Biochemist: What is the target, and where does the binder sit?

Structural biologist: It is a DUF3108 domain-containing protein from Pseudaestuariivita atlantica, possibly just one domain of it. A nanobody covers a site made of strands, loops and an acidic helix. All structures and outcomes here are computed, not measured.

Biochemist: The target sequence is: MALMTLILLGTGAEAASEKARFDVYLQGQKQGDLRVQGREKGAKYSAELRLKIKGDMPFTVEAKVQGQLVDAAYVPVKYTEKRTDADGKTGVTITYPEADGPPSVARRGEAAPHWLMPEAGTGLADPATVLWQLMQSRLPEAACNLDLRMFDGARILRLRTLEPAPRGPSITCNGNLFREKGFSDEELEVFDIVNFVIEYAPVRGGLMQTSRINLDLPQGRVILVRR

The starting nanobody, numbered sequentially like the target, is: QVQLQESGGGLVQAGGSLRLSCAASGRTSGIFAMGWFRQAPGKEREFVAAIFLNIDRINYADSVKGRFTISRDNAKNTVYLQMNSLKPEDTAVYYCAAIVWTGRLTPTFYWGQGTQVTVSS

The predicted pose of the binder on its target:
Amino acid sequence: MALMTLILLGTGAEAASEKARFDVYLQGQKQGDLRVQGREKGAKYSAELRLKIKGDMPFTVEAKVQGQLVDAAYVPVKYTEKRTDADGKTGVTITYPEADGPPSVARRGEAAPHWLMPEAGTGLADPATVLWQLMQSRLPEAACNLDLRMFDGARILRLRTLEPAPRGPSITCNGNLFREKGFSDEELEVFDIVNFVIEYAPVRGGLMQTSRINLDLPQGRVILVRR
Amino acid sequence: QVQLQESGGGLVQAGGSLRLSCAASGRTSGIFAMGWFRQAPGKEREFVAAIFLNIDRINYADSVKGRFTISRDNAKNTVYLQMNSLKPEDTAVYYCAAIVWTGRLTPTFYWGQGTQVTVSS
Repeated sequence: MALMTLILLGTGAEAASEKARFDVYLQGQKQGDLRVQGREKGAKYSAELRLKIKGDMPFTVEAKVQGQLVDAAYVPVKYTEKRTDADGKTGVTITYPEADGPPSVARRGEAAPHWLMPEAGTGLADPATVLWQLMQSRLPEAACNLDLRMFDGARILRLRTLEPAPRGPSITCNGNLFREKGFSDEELEVFDIVNFVIEYAPVRGGLMQTSRINLDLPQGRVILVRR
Repeated sequence: QVQLQESGGGLVQAGGSLRLSCAASGRTSGIFAMGWFRQAPGKEREFVAAIFLNIDRINYADSVKGRFTISRDNAKNTVYLQMNSLKPEDTAVYYCAAIVWTGRLTPTFYWGQGTQVTVSS
């Protein structure tokens, strides 16, 4: 009884934090890095992302979210995104209501005519919440079990993974990223789906972590390699 | 910033063939796809075909699959549309498009002036 009491008192989770860094390769050349950090404490979570791309058209994206964990579901409260490139700075803020209802969207920069109104984001998570769910360490049974939609303030995308395949000590899954809404007709007619492969590698404690992501973007082949 | 020069349109009998060309010049480093759209009188512009420059992917509209072939000359930033088994329904102005990504959410489409294709019955 005393030992069980001490174990229970000592196993209370104060905070969980994880950092990941990926080298970003475009067409076989290292062109940048992606940094992802997530933190979960009690019924709250936060995530931060920083993408830096070098080369002929360099840019950075910094994104962060804070939100709540409700029955293991990620429920965002506020998302901010800032982009810097050769043409200047743009950004978006998505603010979610405490009750059911649509988010509000505040934007720095001009919008495109085909982008969705904020009401379209009702019940959908932001991109940082989705990427944190993709990138965090997980049990082997949970690898490749993704079906996530995101609202980026203008558009809706859906990320799905197929059945896992073992590869040595790792697990791989094929996946699809669908462009669902908020894209021009021309964009959708030219392409509407991105195929990707995600690999999870074993780490201490019986967990799997994202080690590599290959995407065939329209712009070119992208490889994320964990460091 | 991208200029597109189209050629190869004209008048052809049904069942015949034409080959369209489109050369891109100017600031071409950000082009990731090139393709063709068409617009018949009184109709909206519709997609015909696209070829991706940095991945192995080609897309066709259903109405032209098996009859039209898009190809590229890697050295010249030039795309071609081989149009076989032409039908009167293929009569339209054909526009070349170059699709440029600058790292923003929405790519930029550049359009040619268009070239007339007329298929007589």

The first trial is A50R+P107K. What do those residues touch?

Structural biologist: A50 in CDR2 grazes target V190, and P107 in CDR3 rests against target E187. The pair is predicted to be severely damaging. No reliable pose emerges, so I can only suspect that long, positive side chains fit poorly at one or both positions.

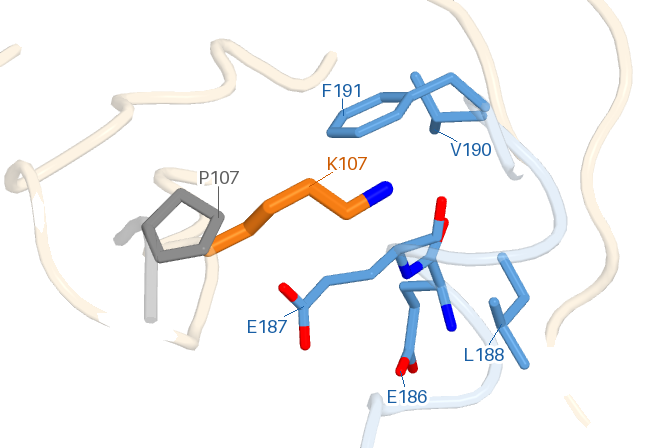
P107K overlaid on the parent pose near target E186, E187 and V190, with the old side chain gray, the new one orange and target residues blue. The close-ups each come from a single predicted structure, whose polar contacts are dashed; the text follows the consensus of the predictions, so the two can differ.

Biochemist: What about A50D+T106H?

Structural biologist: Besides A50, this changes CDR3's T106, which lightly contacts target A112, H114, W115, R155 and E187. It too is predicted to be severely damaging, and the pose is uncertain. Charge beside the nonpolar V190 may be the shared problem, though neither trial isolates position 50.

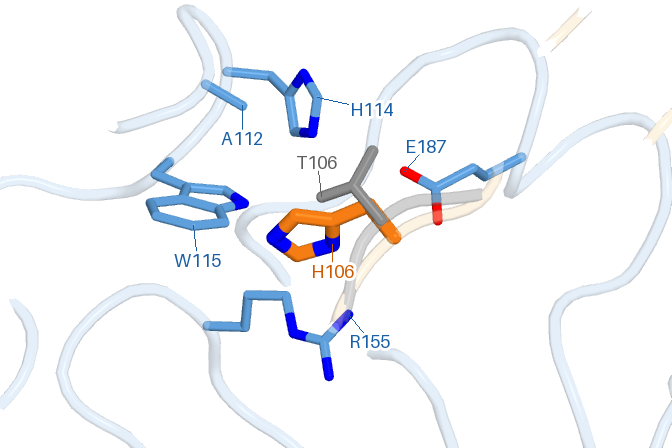
T106H overlaid on the parent pose near target H114, W115 and R155.

Biochemist: And T106D alone, in that same spot?

Structural biologist: That is predicted to be highly advantageous. The aspartate hydrogen-bonds to target H114 and W115 and forms a salt bridge with R155. Giving these donors a short, charged acceptor apparently outweighs repulsion from nearby E187. This becomes the parent sequence.

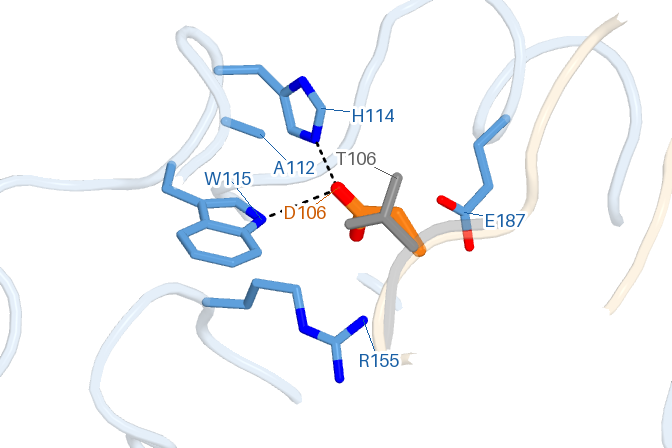
T106D with target H114, W115, R155 and E187.

Biochemist: What does G103L+R104L do in CDR3?

Structural biologist: G103 makes a backbone hydrogen bond to target R83, and R104 a salt bridge with D85. Replacing both is predicted to be very damaging. The nanobody docks differently, with L103 against target L49 and A63, and L104 against P127 and D152. Adjacent leucines may favor another surface, so we keep the parent sequence.

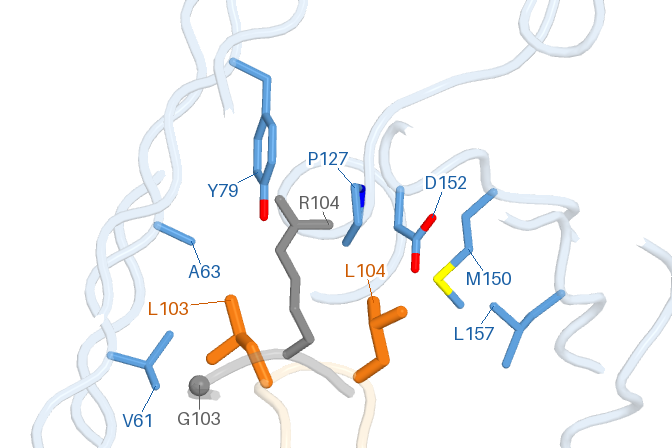
G103L+R104L near target A63, P127 and D152, with the parent overlaid on the variant's pose.

Biochemist: How about F52L+N54G in CDR2?

Structural biologist: F52 lies against target V190, F191 and P218, while N54 hydrogen-bonds to Q27 and the backbone of Q219. The combination is predicted to be advantageous. L52 retains F191 and P218, and G54 keeps the Q27 bond while adding a backbone-to-backbone bond with P218. Binder I55 also reaches target D216. Smaller residues may let the loop settle closer, though the two mutations cannot be credited separately. Both join the parent sequence.

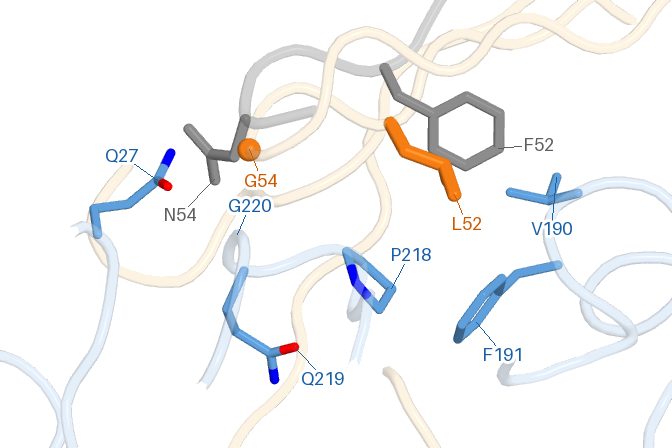
F52L+N54G with target Q27, F191, P218 and Q219.

Biochemist: What happens with I99V?

Structural biologist: I99, in CDR3, only brushes target V190 at this stage. Shortening it is predicted to be tolerated, with no real change. Valine has no persistent target contact, but binder L52 now meets V190, perhaps compensating. The parent sequence keeps isoleucine.

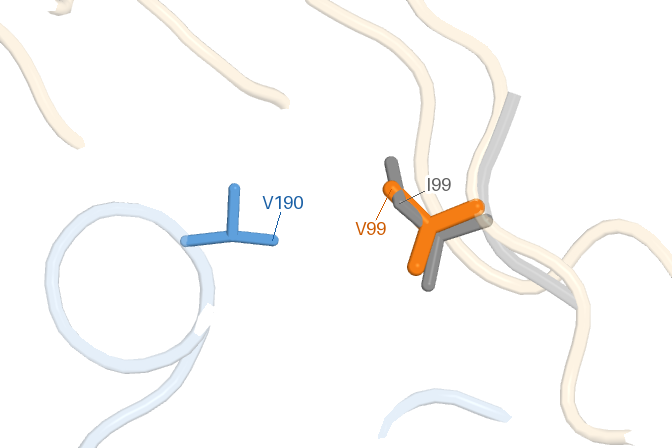
I99V beside target V190.

Biochemist: And G103L+P107D?

Structural biologist: G103 has its backbone bond to target R83, and P107 leans on E187. Together the mutations are predicted to be advantageous. L103 keeps that bond and lies along target R83, T84, D85 and K89. D107 forms a salt bridge with R179 and a backbone hydrogen bond to E187, despite their like charges. Binder R104 trades its D85 salt bridge for a bond to the backbone of target E110.

Either mutation could drive the gain, and both enter the parent sequence. Leucine can evidently fit at 103, which casts suspicion on R104L in the earlier pair.

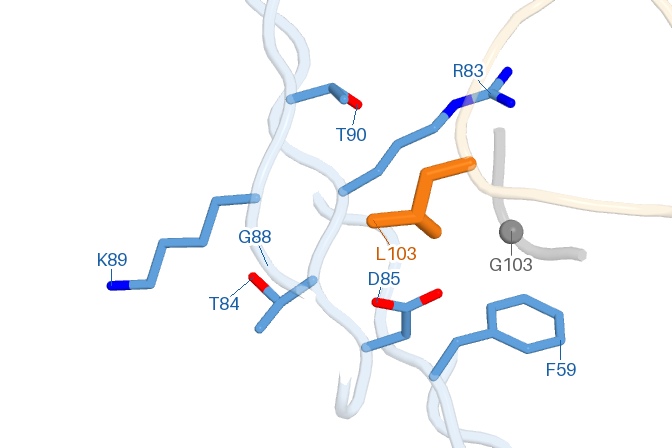
G103L with target R83, T84, D85 and K89.

Biochemist: What does S29R do in CDR1?

Structural biologist: S29 just skims target M57. Arginine is predicted to be tolerated, leaving things about level. It contacts D56 and M57 without forming a salt bridge, and these peripheral contacts seem to add little. It is not carried forward.

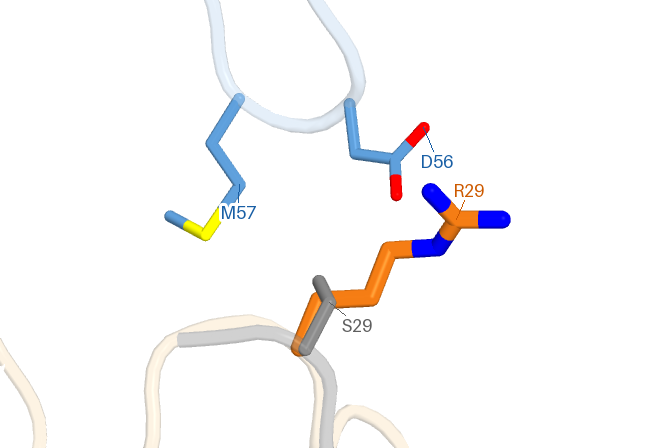
S29R beside target D56 and M57.

Biochemist: How does F32V+R104V fare?

Structural biologist: F32 in CDR1 covers target F191, P218 and Q219, and R104 bonds to the E110 backbone. The pair is predicted to be strongly damaging. V32 loses F191, while V104 turns up against target L177, R179 and V194. Binder L103 loses T84 and D85, and L105 loses W115, suggesting a displaced CDR3. Both hydrophobic replacements of R104 accompany rearrangement, so arginine may help position the loop, though neither occurs alone.

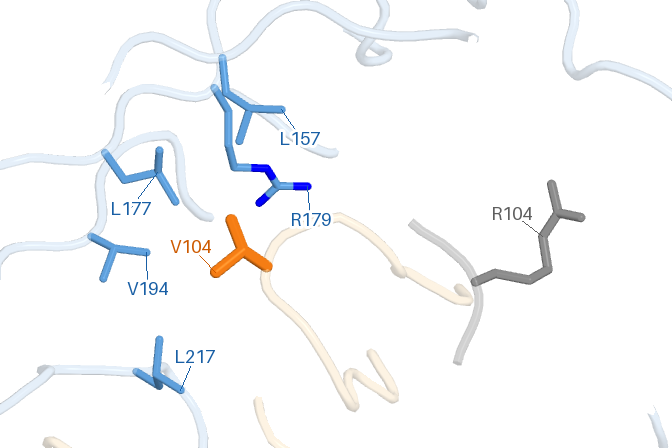
R104V near target L177, R179 and V194, with the parent overlaid on the variant's pose.

Biochemist: What about F32W+I55F?

Structural biologist: F32 sits on that same patch, and I55 in CDR2 nestles against target D216, L217 and G220. Enlarging both is predicted to be very damaging. Their contacts survive, with W32 adding target V190 and F55 adding R221. Yet binder R104 loses its E110 bond, and D106 loses its packing against W115. The bulk may shift the nanobody at CDR3's expense.

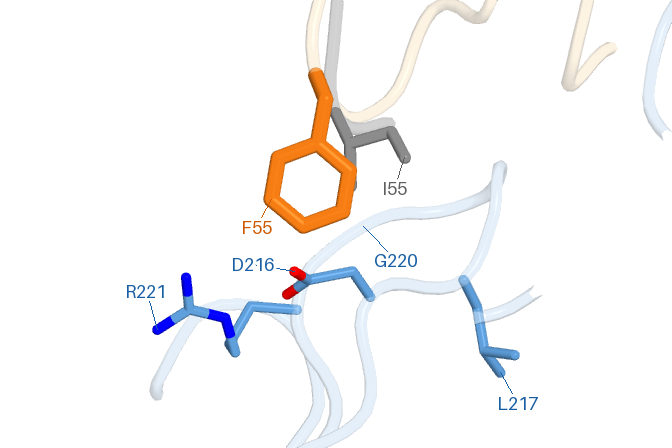
I55F with target D216, L217, G220 and R221.

Biochemist: And G30P?

Structural biologist: G30, in CDR1, has only a glancing contact with target M57. Proline is predicted to be tolerated, making little difference. Its ring rests on M57, so this edge appears to accept a stiffer backbone without rewarding it. The parent sequence stays.

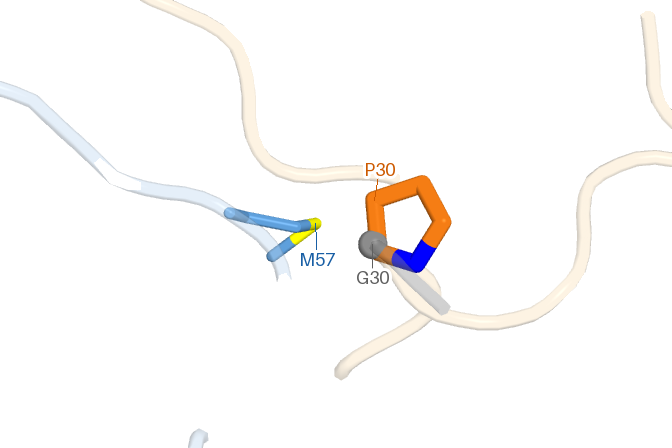
G30P beside target M57.

Biochemist: What comes of G54E+W101L?

Structural biologist: G54 makes backbone bonds to target Q27 and P218, and W101 in CDR3 lies against target F59. These mutations are predicted to be heavily damaging. E54 bonds to Q27 and touches Q219 but lacks the P218 bond, while L101 loses F59 and merely grazes Q219. Losing the close backbone approach, the aromatic contact or both could explain it.

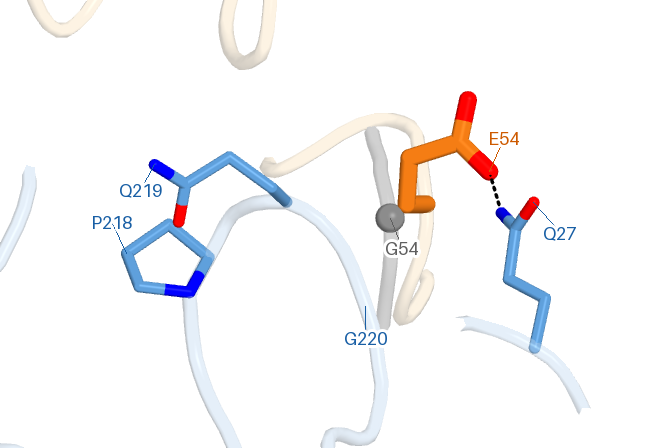
G54E with target Q27, P218 and Q219.

Biochemist: How about I99Y+L105F, both in CDR3?

Structural biologist: I99 now contacts target V190. L105 fits against W115 and R155, with a backbone bond to the latter. The prediction is that the pair is very damaging. Y99 gains a hydrogen bond to target R179, and F105 keeps the backbone bond, but its ring leaves W115 for R83. Binder L103 loses its packing against R83 and T84, so the larger rings may crowd the loop.

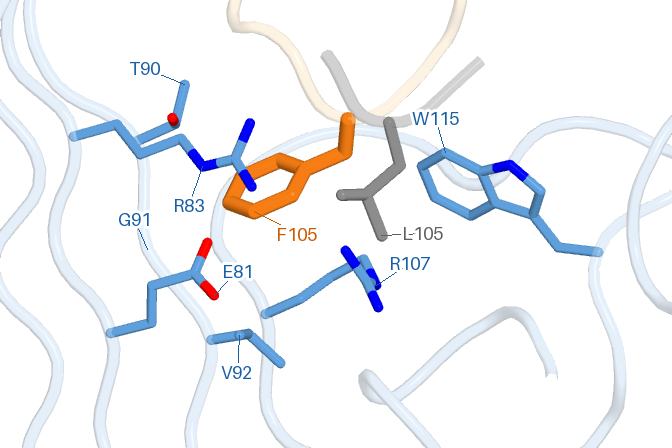
L105F with target R83, R107 and W115.

Biochemist: What does I55K do alone?

Structural biologist: The isoleucine touches target D216, L217 and G220. Lysine is predicted to be severely damaging. It forms a salt bridge with D216, but gives up L217 and G220 and approaches the positive R221. Binder R57 also loses its bond to the backbone of target I193. Compact nonpolar packing seems worth more here than the ion pair.

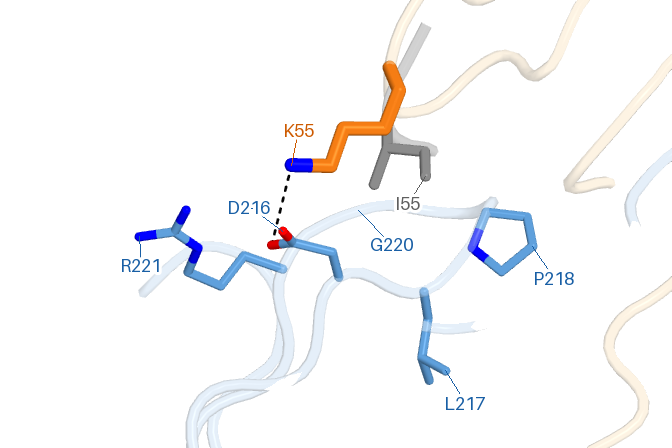
I55K with target D216, L217, G220 and R221.

Biochemist: And S29F, at the serine that skims target M57?

Structural biologist: It is predicted to be tolerated, with essentially no effect. Like arginine, phenylalanine touches target D56 and M57. Such different side chains faring alike suggests a permissive position, and serine stays.

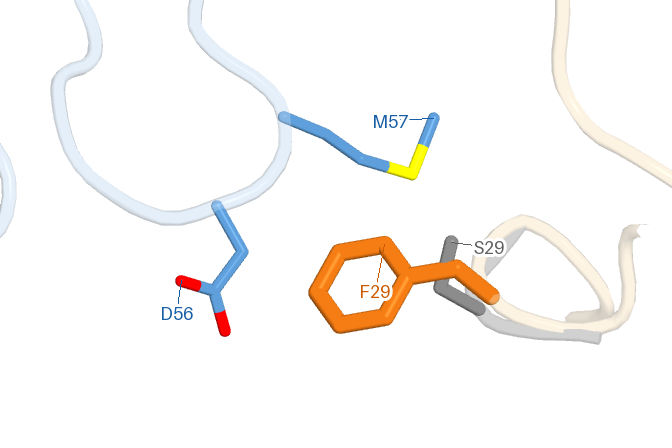
S29F beside target D56 and M57.

Biochemist: What about W101F?

Structural biologist: W101's partner is target F59. The smaller ring is predicted to be tolerated, about even with the parent sequence. F101 preserves that contact, unlike the earlier leucine, so an aromatic ring may be what matters. The mutation is not adopted.

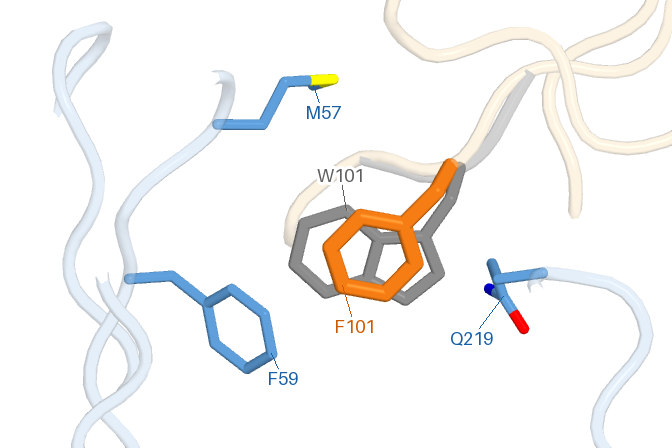
W101F with target M57, F59 and Q219.

Biochemist: How does L53S+L103R turn out?

Structural biologist: L53 in CDR2 lightly touches target P218, while L103 spans R83, T84, D85 and K89. The pair is predicted to be strongly damaging. S53 still grazes P218, but R103 contacts only D85 and T90, without the backbone bond to R83. A positive charge near target R83 and K89 is a plausible cause, although L53S may contribute.

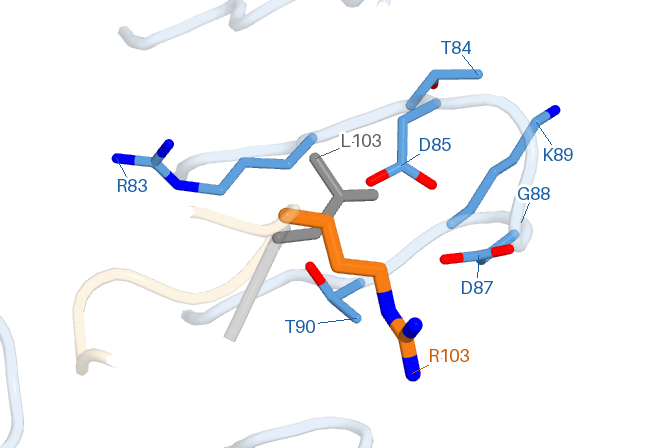
L103R with target R83, D85, K89 and T90.

Biochemist: Which design is best overall?

Structural biologist: The one carrying F52L+N54G+G103L+T106D+P107D. It is predicted to be far better than the start, with a confidently modelled interface.

Its sequence is: QVQLQESGGGLVQAGGSLRLSCAASGRTSGIFAMGWFRQAPGKEREFVAAILLGIDRINYADSVKGRFTISRDNAKNTVYLQMNSLKPEDTAVYYCAAIVWTLRLDDTFYWGQGTQVTVSS

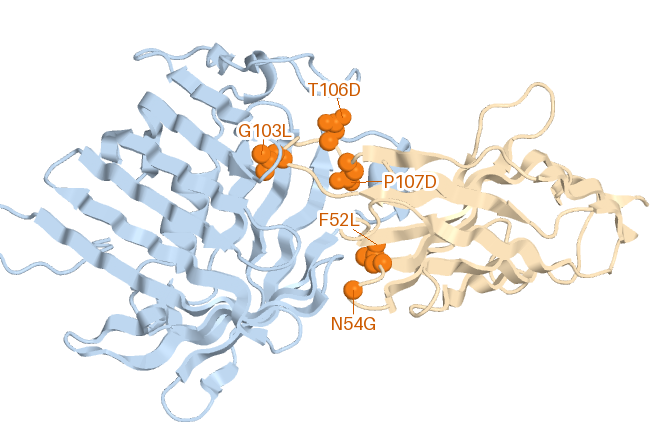
The final complex, with the target pale blue, the binder pale orange and side chains that differ from the start as orange spheres.

Biochemist: So what does this target want from a binder?

Structural biologist: The predictions favor moderately sized nonpolar residues around target F191 and the stretch from D216 to G220: binder F32, L52 and I55, with G54 allowing close backbone contact. The target's helix is covered by binder F37, F47, A50, I99 and F109, while R57 and N59 bond to the backbone of target I193 and V190.

In CDR3, they favor an aromatic at 101 for target F59, leucine at 103 along the R83 strand, arginine at 104, and leucine at 105 against W115. Aspartates suit 106 and 107, near target R155 and R179. T106D is the only gain traced to a single mutation, although in the final model it mainly rests against target A112 and W115.

Binder positions 29 and 30 look permissive. The predictions argue against lysine at 55 and, less certainly because the mutations come in pairs, against charge at 50, positive residues at 103 or 107, hydrophobic residues at 104, and larger rings at 32, 55, 99 or 105.